User: The target is a bacterial SCP2 domain-containing protein: MAVQFLSDEFMTQATAQLNNSDAFKTAISGLTLDVQFIVTDVPDGDTINYALTIADGNAEMSLTTLPDFDASITSAYETATSISRGELNTQMAFMTGKIKIGGNPSKLIMHQNVFVEFANALKTMDVEYAA

My starting nanobody, numbered sequentially along the chain, is: QVQLVESGGGVVQTGDSLMLSCTVSGHISNIIMMGWFRQTPRKQREFVAAIITLNDRTIYGNSVKGRFTVSRDNAKNMVYLRMNSLKPEDTAVYFCAVFPLSDDPLAWLFLYSYWGQGTQVTVSS

Advisor: The structures here are computed, so every effect on binding is a prediction, not a measurement.

User: In the binder's CDR3, the D104 backbone hydrogen-bonds to target N89, and L111 rests against target Q112 and V116. I'm worried D104N+L111F might wreck binding. Should I be?

Advisor: No, the prediction leaves binding about where it was, so the starting design remains the parent. N104 only grazes target N89, while F111 keeps the V116 contact and makes a backbone hydrogen bond to Q112. Binder R57 gains a bond to the target F94 backbone and binder L109 loses one to target T90, so gains and losses may cancel.

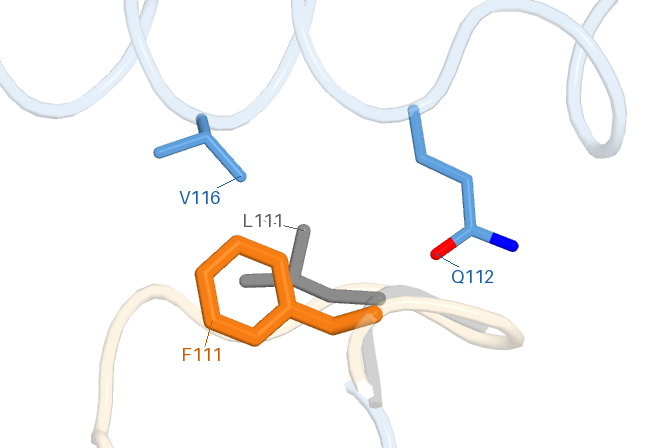
L111F beside target Q112 and V116, with the old side chain gray, the new one orange and target residues blue. The close-ups each come from a single predicted structure, whose polar contacts are dashed; only those that persist from model to model count as bonds in the text.

User: Binder P105, in CDR3, just brushes target G86 and N89. I need something at least as good as the parent. Does P105V clear that bar?

Advisor: Yes, it is predicted to match the parent, though not to replace it. Valine settles against target G86, and the hydrogen bonds around it shuffle. This loop contact seems to accept either small nonpolar residue.

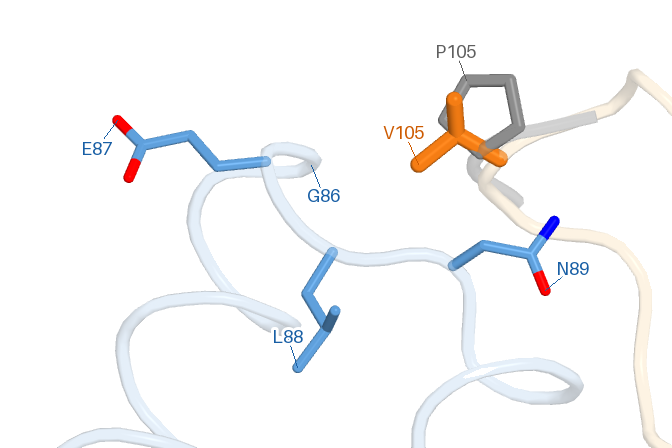
P105V near the target's G86 to N89 stretch.

User: In CDR2, I59 touches target P105. In CDR3, L109 lies against target T90, F94 and I101, with backbone bonds to T90 and Q91. Would I59L+L109Y bind more weakly than the parent, or more strongly?

Advisor: More weakly, most likely. The variant has no reliable modelled placement, so its contacts are unknown. Tyrosine may be too bulky for the leucine's site, but I59L could also contribute.

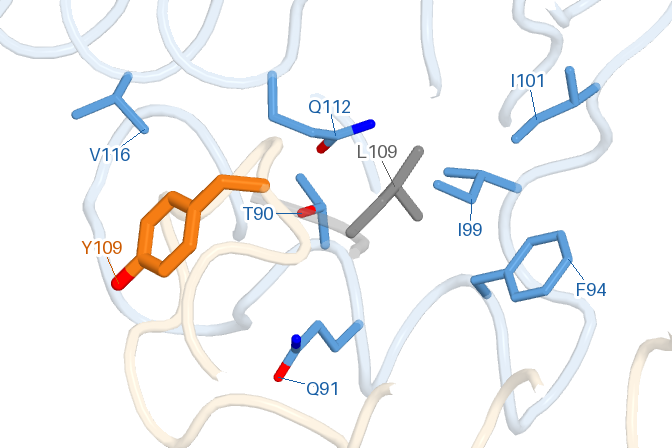
L109Y, overlaid on the parent's pose, with target T90, Q91, F94 and I101.

User: W108, also in CDR3, contacts target I73, T90, Q112 and F115, and its neighbor L109 touches target T90, F94 and I101. Should I fear for binding with W108F+L109P?

Advisor: No, predicted binding is about the same, and the parent stays. Yet neither new residue holds a consistent target contact, and binder A107 loses its backbone bond to target T90. The contacts don't explain this result, so it is weak evidence that the tryptophan is dispensable.

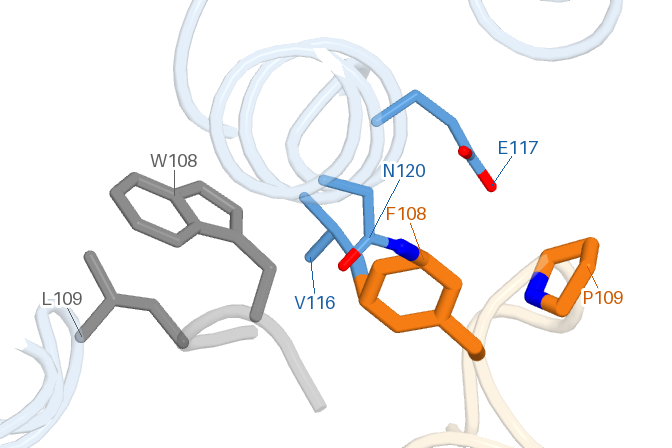
W108F+L109P near target V116, E117 and N120, with the old binder overlaid on the new pose.

User: P100 in CDR3 only skims target Q91. Is P100I at least as good as the parent?

Advisor: Yes, the two are expected to be level, so the mutation isn't kept. I100 hydrogen-bonds to target Q91 through its backbone, which gives the new side chain little obvious role.

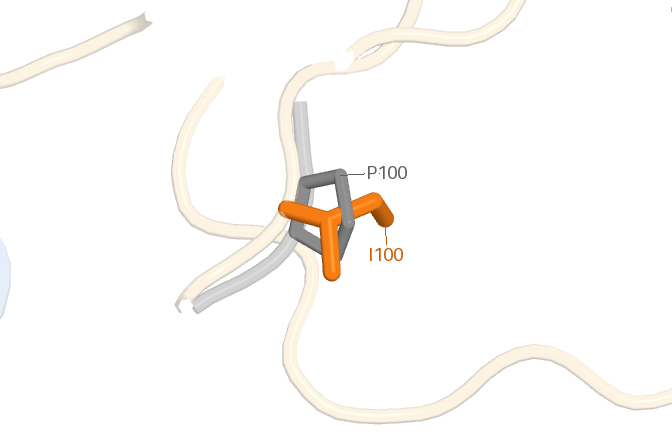
P100I, with no target residue close enough to be drawn.

User: Take that same P100, plus A107 in CDR3, which sits against target Q91 and makes a backbone bond to T90. Is P100E+A107S weaker or stronger?

Advisor: Weaker, by the prediction, and its position on the target is uncertain. Both mutations add polarity near target Q91, and polar groups are costly to bury without partners. Either could be responsible.

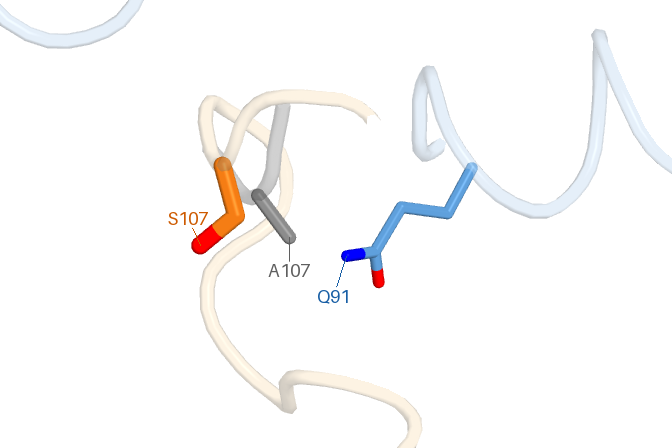
A107S next to target Q91.

User: I32 in CDR1 leans on target Q91 and M95. Could I32V ruin binding?

Advisor: No, it seems to leave modelled binding alone, and the parent is unchanged. Valine, one carbon shorter, still reaches target M95 but no longer Q91. Keeping the hydrophobic contact with the methionine may be enough.

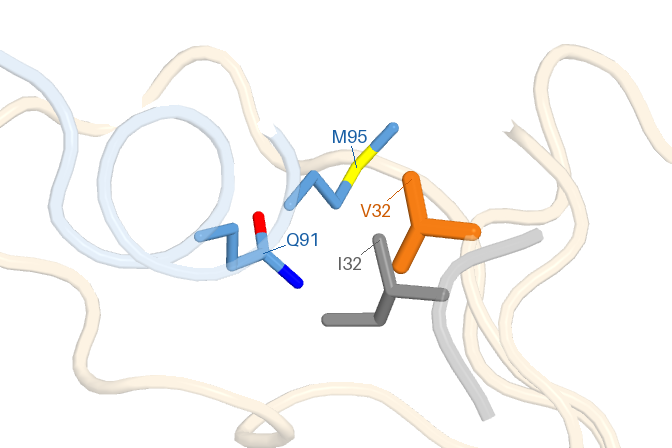
I32V with target Q91 and M95.

User: In CDR3, the S102 backbone bonds to target N89 and Q91. F110 nestles against target F94, I109 and Q112, with a backbone bond to Q112. Does S102A+F110Q meet the parent's standard?

Advisor: No, it is predicted to fall far short, with no dependable bound arrangement. Alanine can still make backbone bonds, whereas glutamine puts a polar amide against hydrophobic target F94 and I109. That makes F110Q the likelier cause, though it isn't isolated.

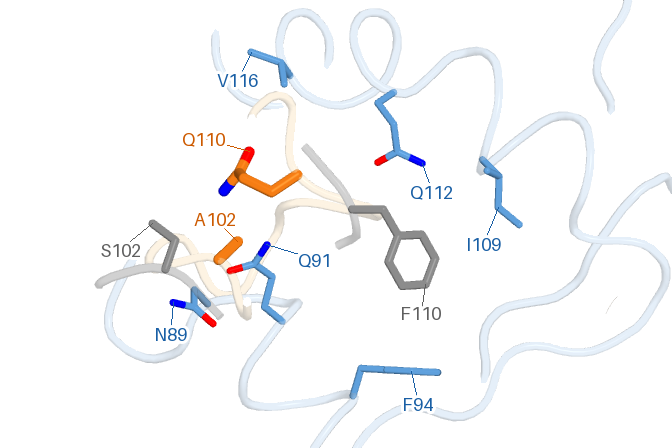
S102A+F110Q, overlaid on the parent's pose, with target N89, Q91, F94, I109 and Q112.

User: R57 in CDR2 has no lasting target contact in the parent. Does R57E weaken binding or strengthen it?

Advisor: Probably neither, as the predictions are roughly equal, and arginine stays. Glutamate makes no consistent contact either, which suggests that charge here matters little in this parent.

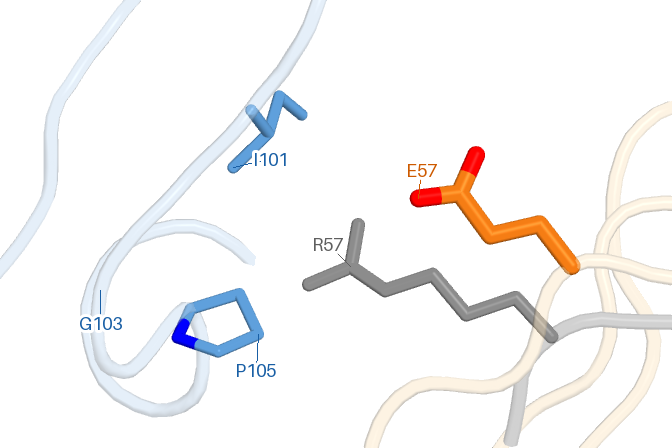
R57E near target I101, G103 and P105.

User: L54 in CDR2 touches target M95, and F110 has its contacts with target F94, I109 and Q112. Should L54M+F110Q worry me?

Advisor: Yes, binding is predicted to worsen greatly, and the complex can't be modelled with confidence. Methionine is a mild substitute for leucine, and both variants carrying F110Q fare very poorly. That strengthens the suspicion that this target patch needs a hydrophobic partner.

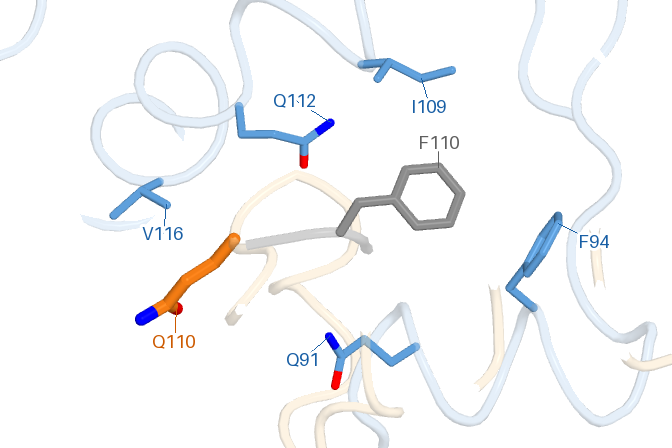
F110Q, overlaid on the parent's pose, with target F94, I109 and Q112.

User: Binder I32 meets target Q91 and M95, and binder L109 meets target T90, F94 and I101. Does I32P+L109R hold up against the parent?

Advisor: No, its predicted binding is far worse, and no trustworthy placement emerges. Arginine would push a long, charged side chain into a largely nonpolar site, while proline could distort CDR1. Their effects can't be separated.

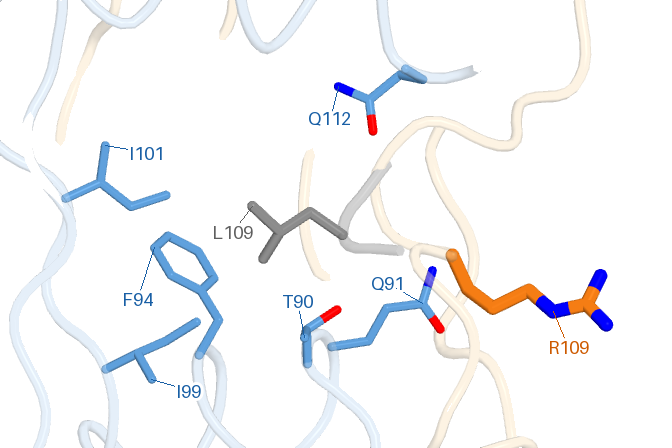
L109R, overlaid on the parent's pose, with target T90, F94 and I101.

User: I52 in CDR2 contacts target F94, and S102 makes its backbone bonds to target N89 and Q91. Which way does I52L+S102K move binding?

Advisor: Neither way in the prediction, so the parent stands. Leucine touches both target F94 and M95, while K102 keeps the Q91 bond but loses the one to N89. Position 102 seems to work through its backbone, which would explain why even lysine fits.

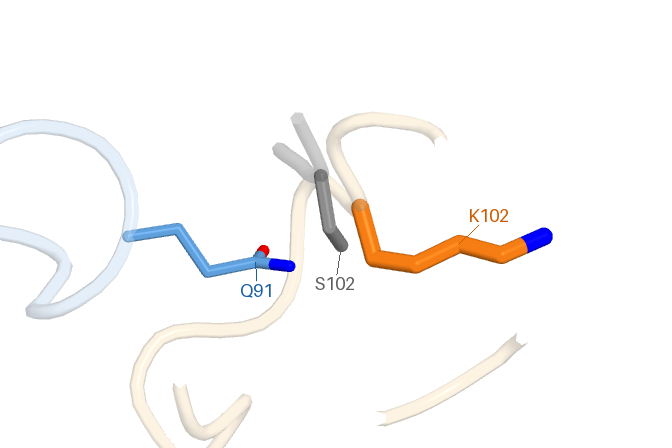
S102K beside target Q91.

User: T53 in CDR2 hardly reaches target M95, while L101 in CDR3 presses against target Q91 and M92. Might T53S+L101N damage binding?

Advisor: Yes, a large loss is predicted, and the bound geometry is unresolved. Asparagine is near leucine in size but polar, so it probably suits the target's M92 poorly. T53S looks milder, though it can't be cleared.

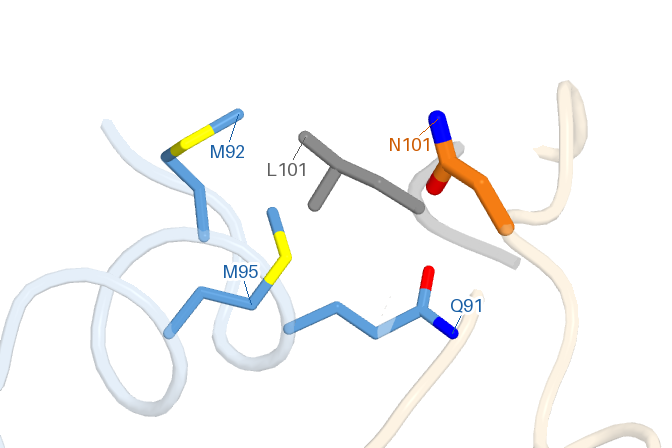
L101N with target Q91, M92 and M95.

User: F99 in CDR3 makes no stable contact with the target. Does F99I at least equal the parent?

Advisor: Yes, and it is predicted to surpass it by a wide margin, becoming the new parent. Isoleucine itself only grazes target Q91, but its surroundings change. Binder M33 now meets target F94, and binder P105 makes backbone hydrogen bonds with target T90, replacing those from binder A107 and L109. Binder W108 also leaves target T90. The smaller side chain probably lets CDR3 settle differently, making the benefit indirect.

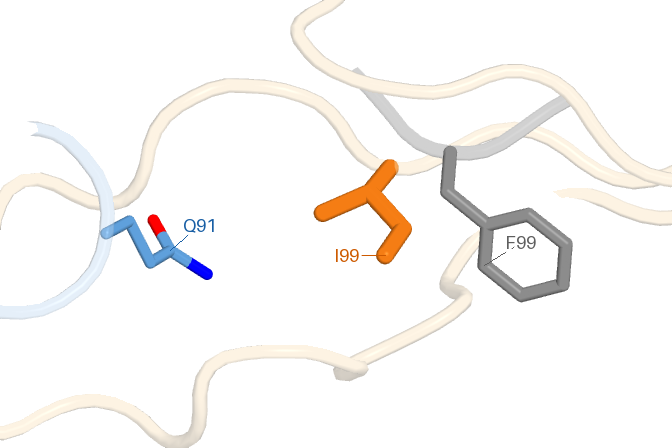
F99I near target Q91.

User: In this F99I parent, binder L101 rests on target M92. Would adding L101F make binding weaker or stronger?

Advisor: Much weaker, the prediction says. Phenylalanine still touches target M92, and a few contacts appear elsewhere, but binder P105 loses its bonds to target T90 and binder L54 loses target T96. The larger ring may disturb the loop's new arrangement. Together with the asparagine variant, this suggests both size and polarity matter here.

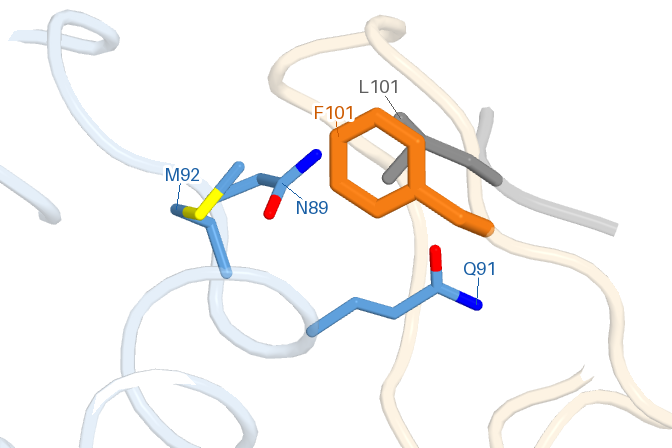
L101F with target N89, Q91 and M92.

User: In CDR3, L106 now touches target I83 and K123, and L109 touches target T90, F94 and I99. I'm uneasy about L106F+L109P. Should I be?

Advisor: No, it is expected to enhance binding, and both mutations join F99I in the parent. F106 lies against target G86, and P109 keeps T90 and F94. Binder R45 gains target M110, binder I59 gains target F94, and binder R57 bonds to that residue's backbone. Proline may stiffen the loop while glycine leaves room for an aromatic ring, but neither mutation can take the credit alone.

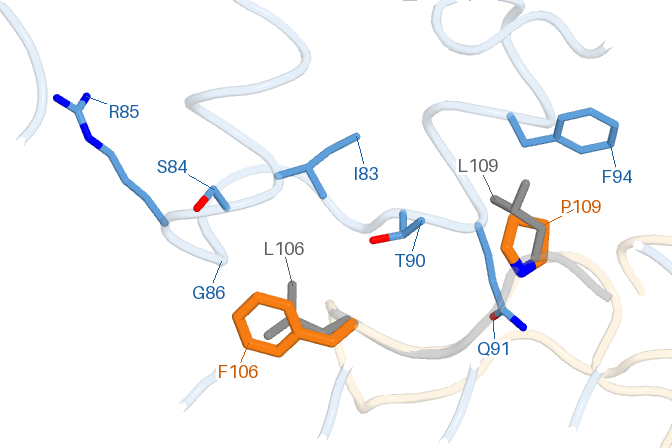
L106F+L109P with target I83, G86, T90 and F94.

User: Binder L111 now sits against target Q112. Is L111N as good as this parent?

Advisor: Yes, it is a predicted match, so leucine stays. Asparagine trades the packing for a hydrogen bond to target Q112. Glutamine can pair with polar or nonpolar neighbors, which may be why this position is forgiving.

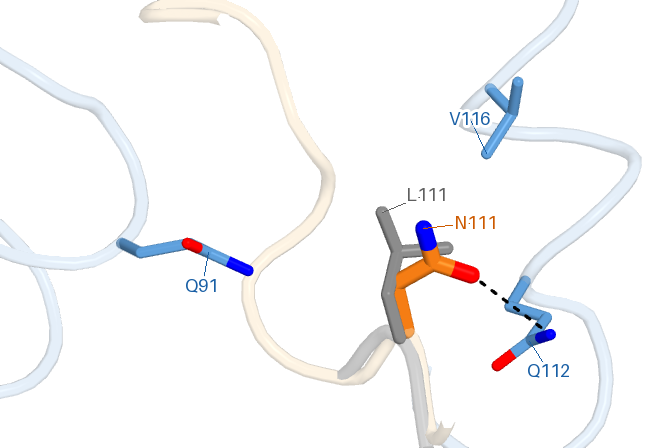
L111N with target Q91, Q112 and V116.

User: Binder I52 contacts target F94 and M95, and binder F110 contacts target F94, L108 and I109. Does I52W+F110I come out weaker or stronger?

Advisor: Far weaker, most likely, so the parent is retained. Both new residues keep the same partners in the model, but binder R45, L54 and I59 lose target M110, T96 and F94, respectively. Tryptophan may crowd the interface, or isoleucine may fill the phenylalanine's space poorly.

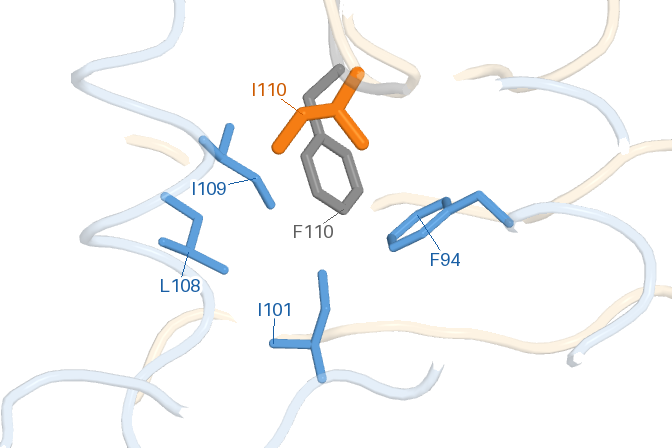
F110I with target F94, I101, L108 and I109.

User: Which design is best overall?

Advisor: F99I+L106F+L109P, which has a confidently modelled interface and is predicted to bind far better than the start.

Its sequence is: QVQLVESGGGVVQTGDSLMLSCTVSGHISNIIMMGWFRQTPRKQREFVAAIITLNDRTIYGNSVKGRFTVSRDNAKNMVYLRMNSLKPEDTAVYFCAVIPLSDDPFAWPFLYSYWGQGTQVTVSS

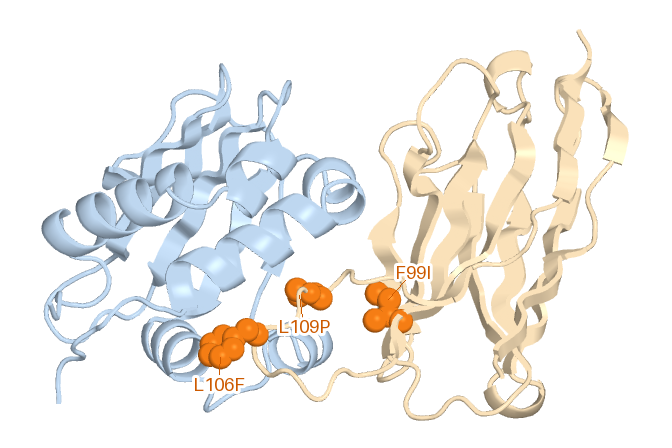
The final complex, with the target pale blue, the binder pale orange and side chains that differ from the start as orange spheres.

User: What does this target want from a binder?

Advisor: The predictions favor hydrophobic cover for target F94, M95, L108, I109 and M110. Binder M33, I52, I59, P109 and F110 surround target F94, while binder I32 and L54 meet target M95. Framework F37, R45 and F47 cover the target's I109 and M110 patch, and binder W108 reaches target L108, Q112 and F115. Target N89, T90 and Q91 are held by hydrogen bonds from the CDR3 backbone.

In the binder, the clearest preferences are isoleucine over phenylalanine at 99 and leucine over phenylalanine at 101. The predictions also favor F106 paired with P109, phenylalanine at 110, and medium aliphatic side chains at 32 and 52. Positions 102 and 111 appear to tolerate varied chemistry.

The changes to avoid are extra bulk at 101 and, on the less certain evidence of paired mutations, polar residues at 101 or 110, tyrosine or arginine at 109, P100E with A107S, and I52W with F110I.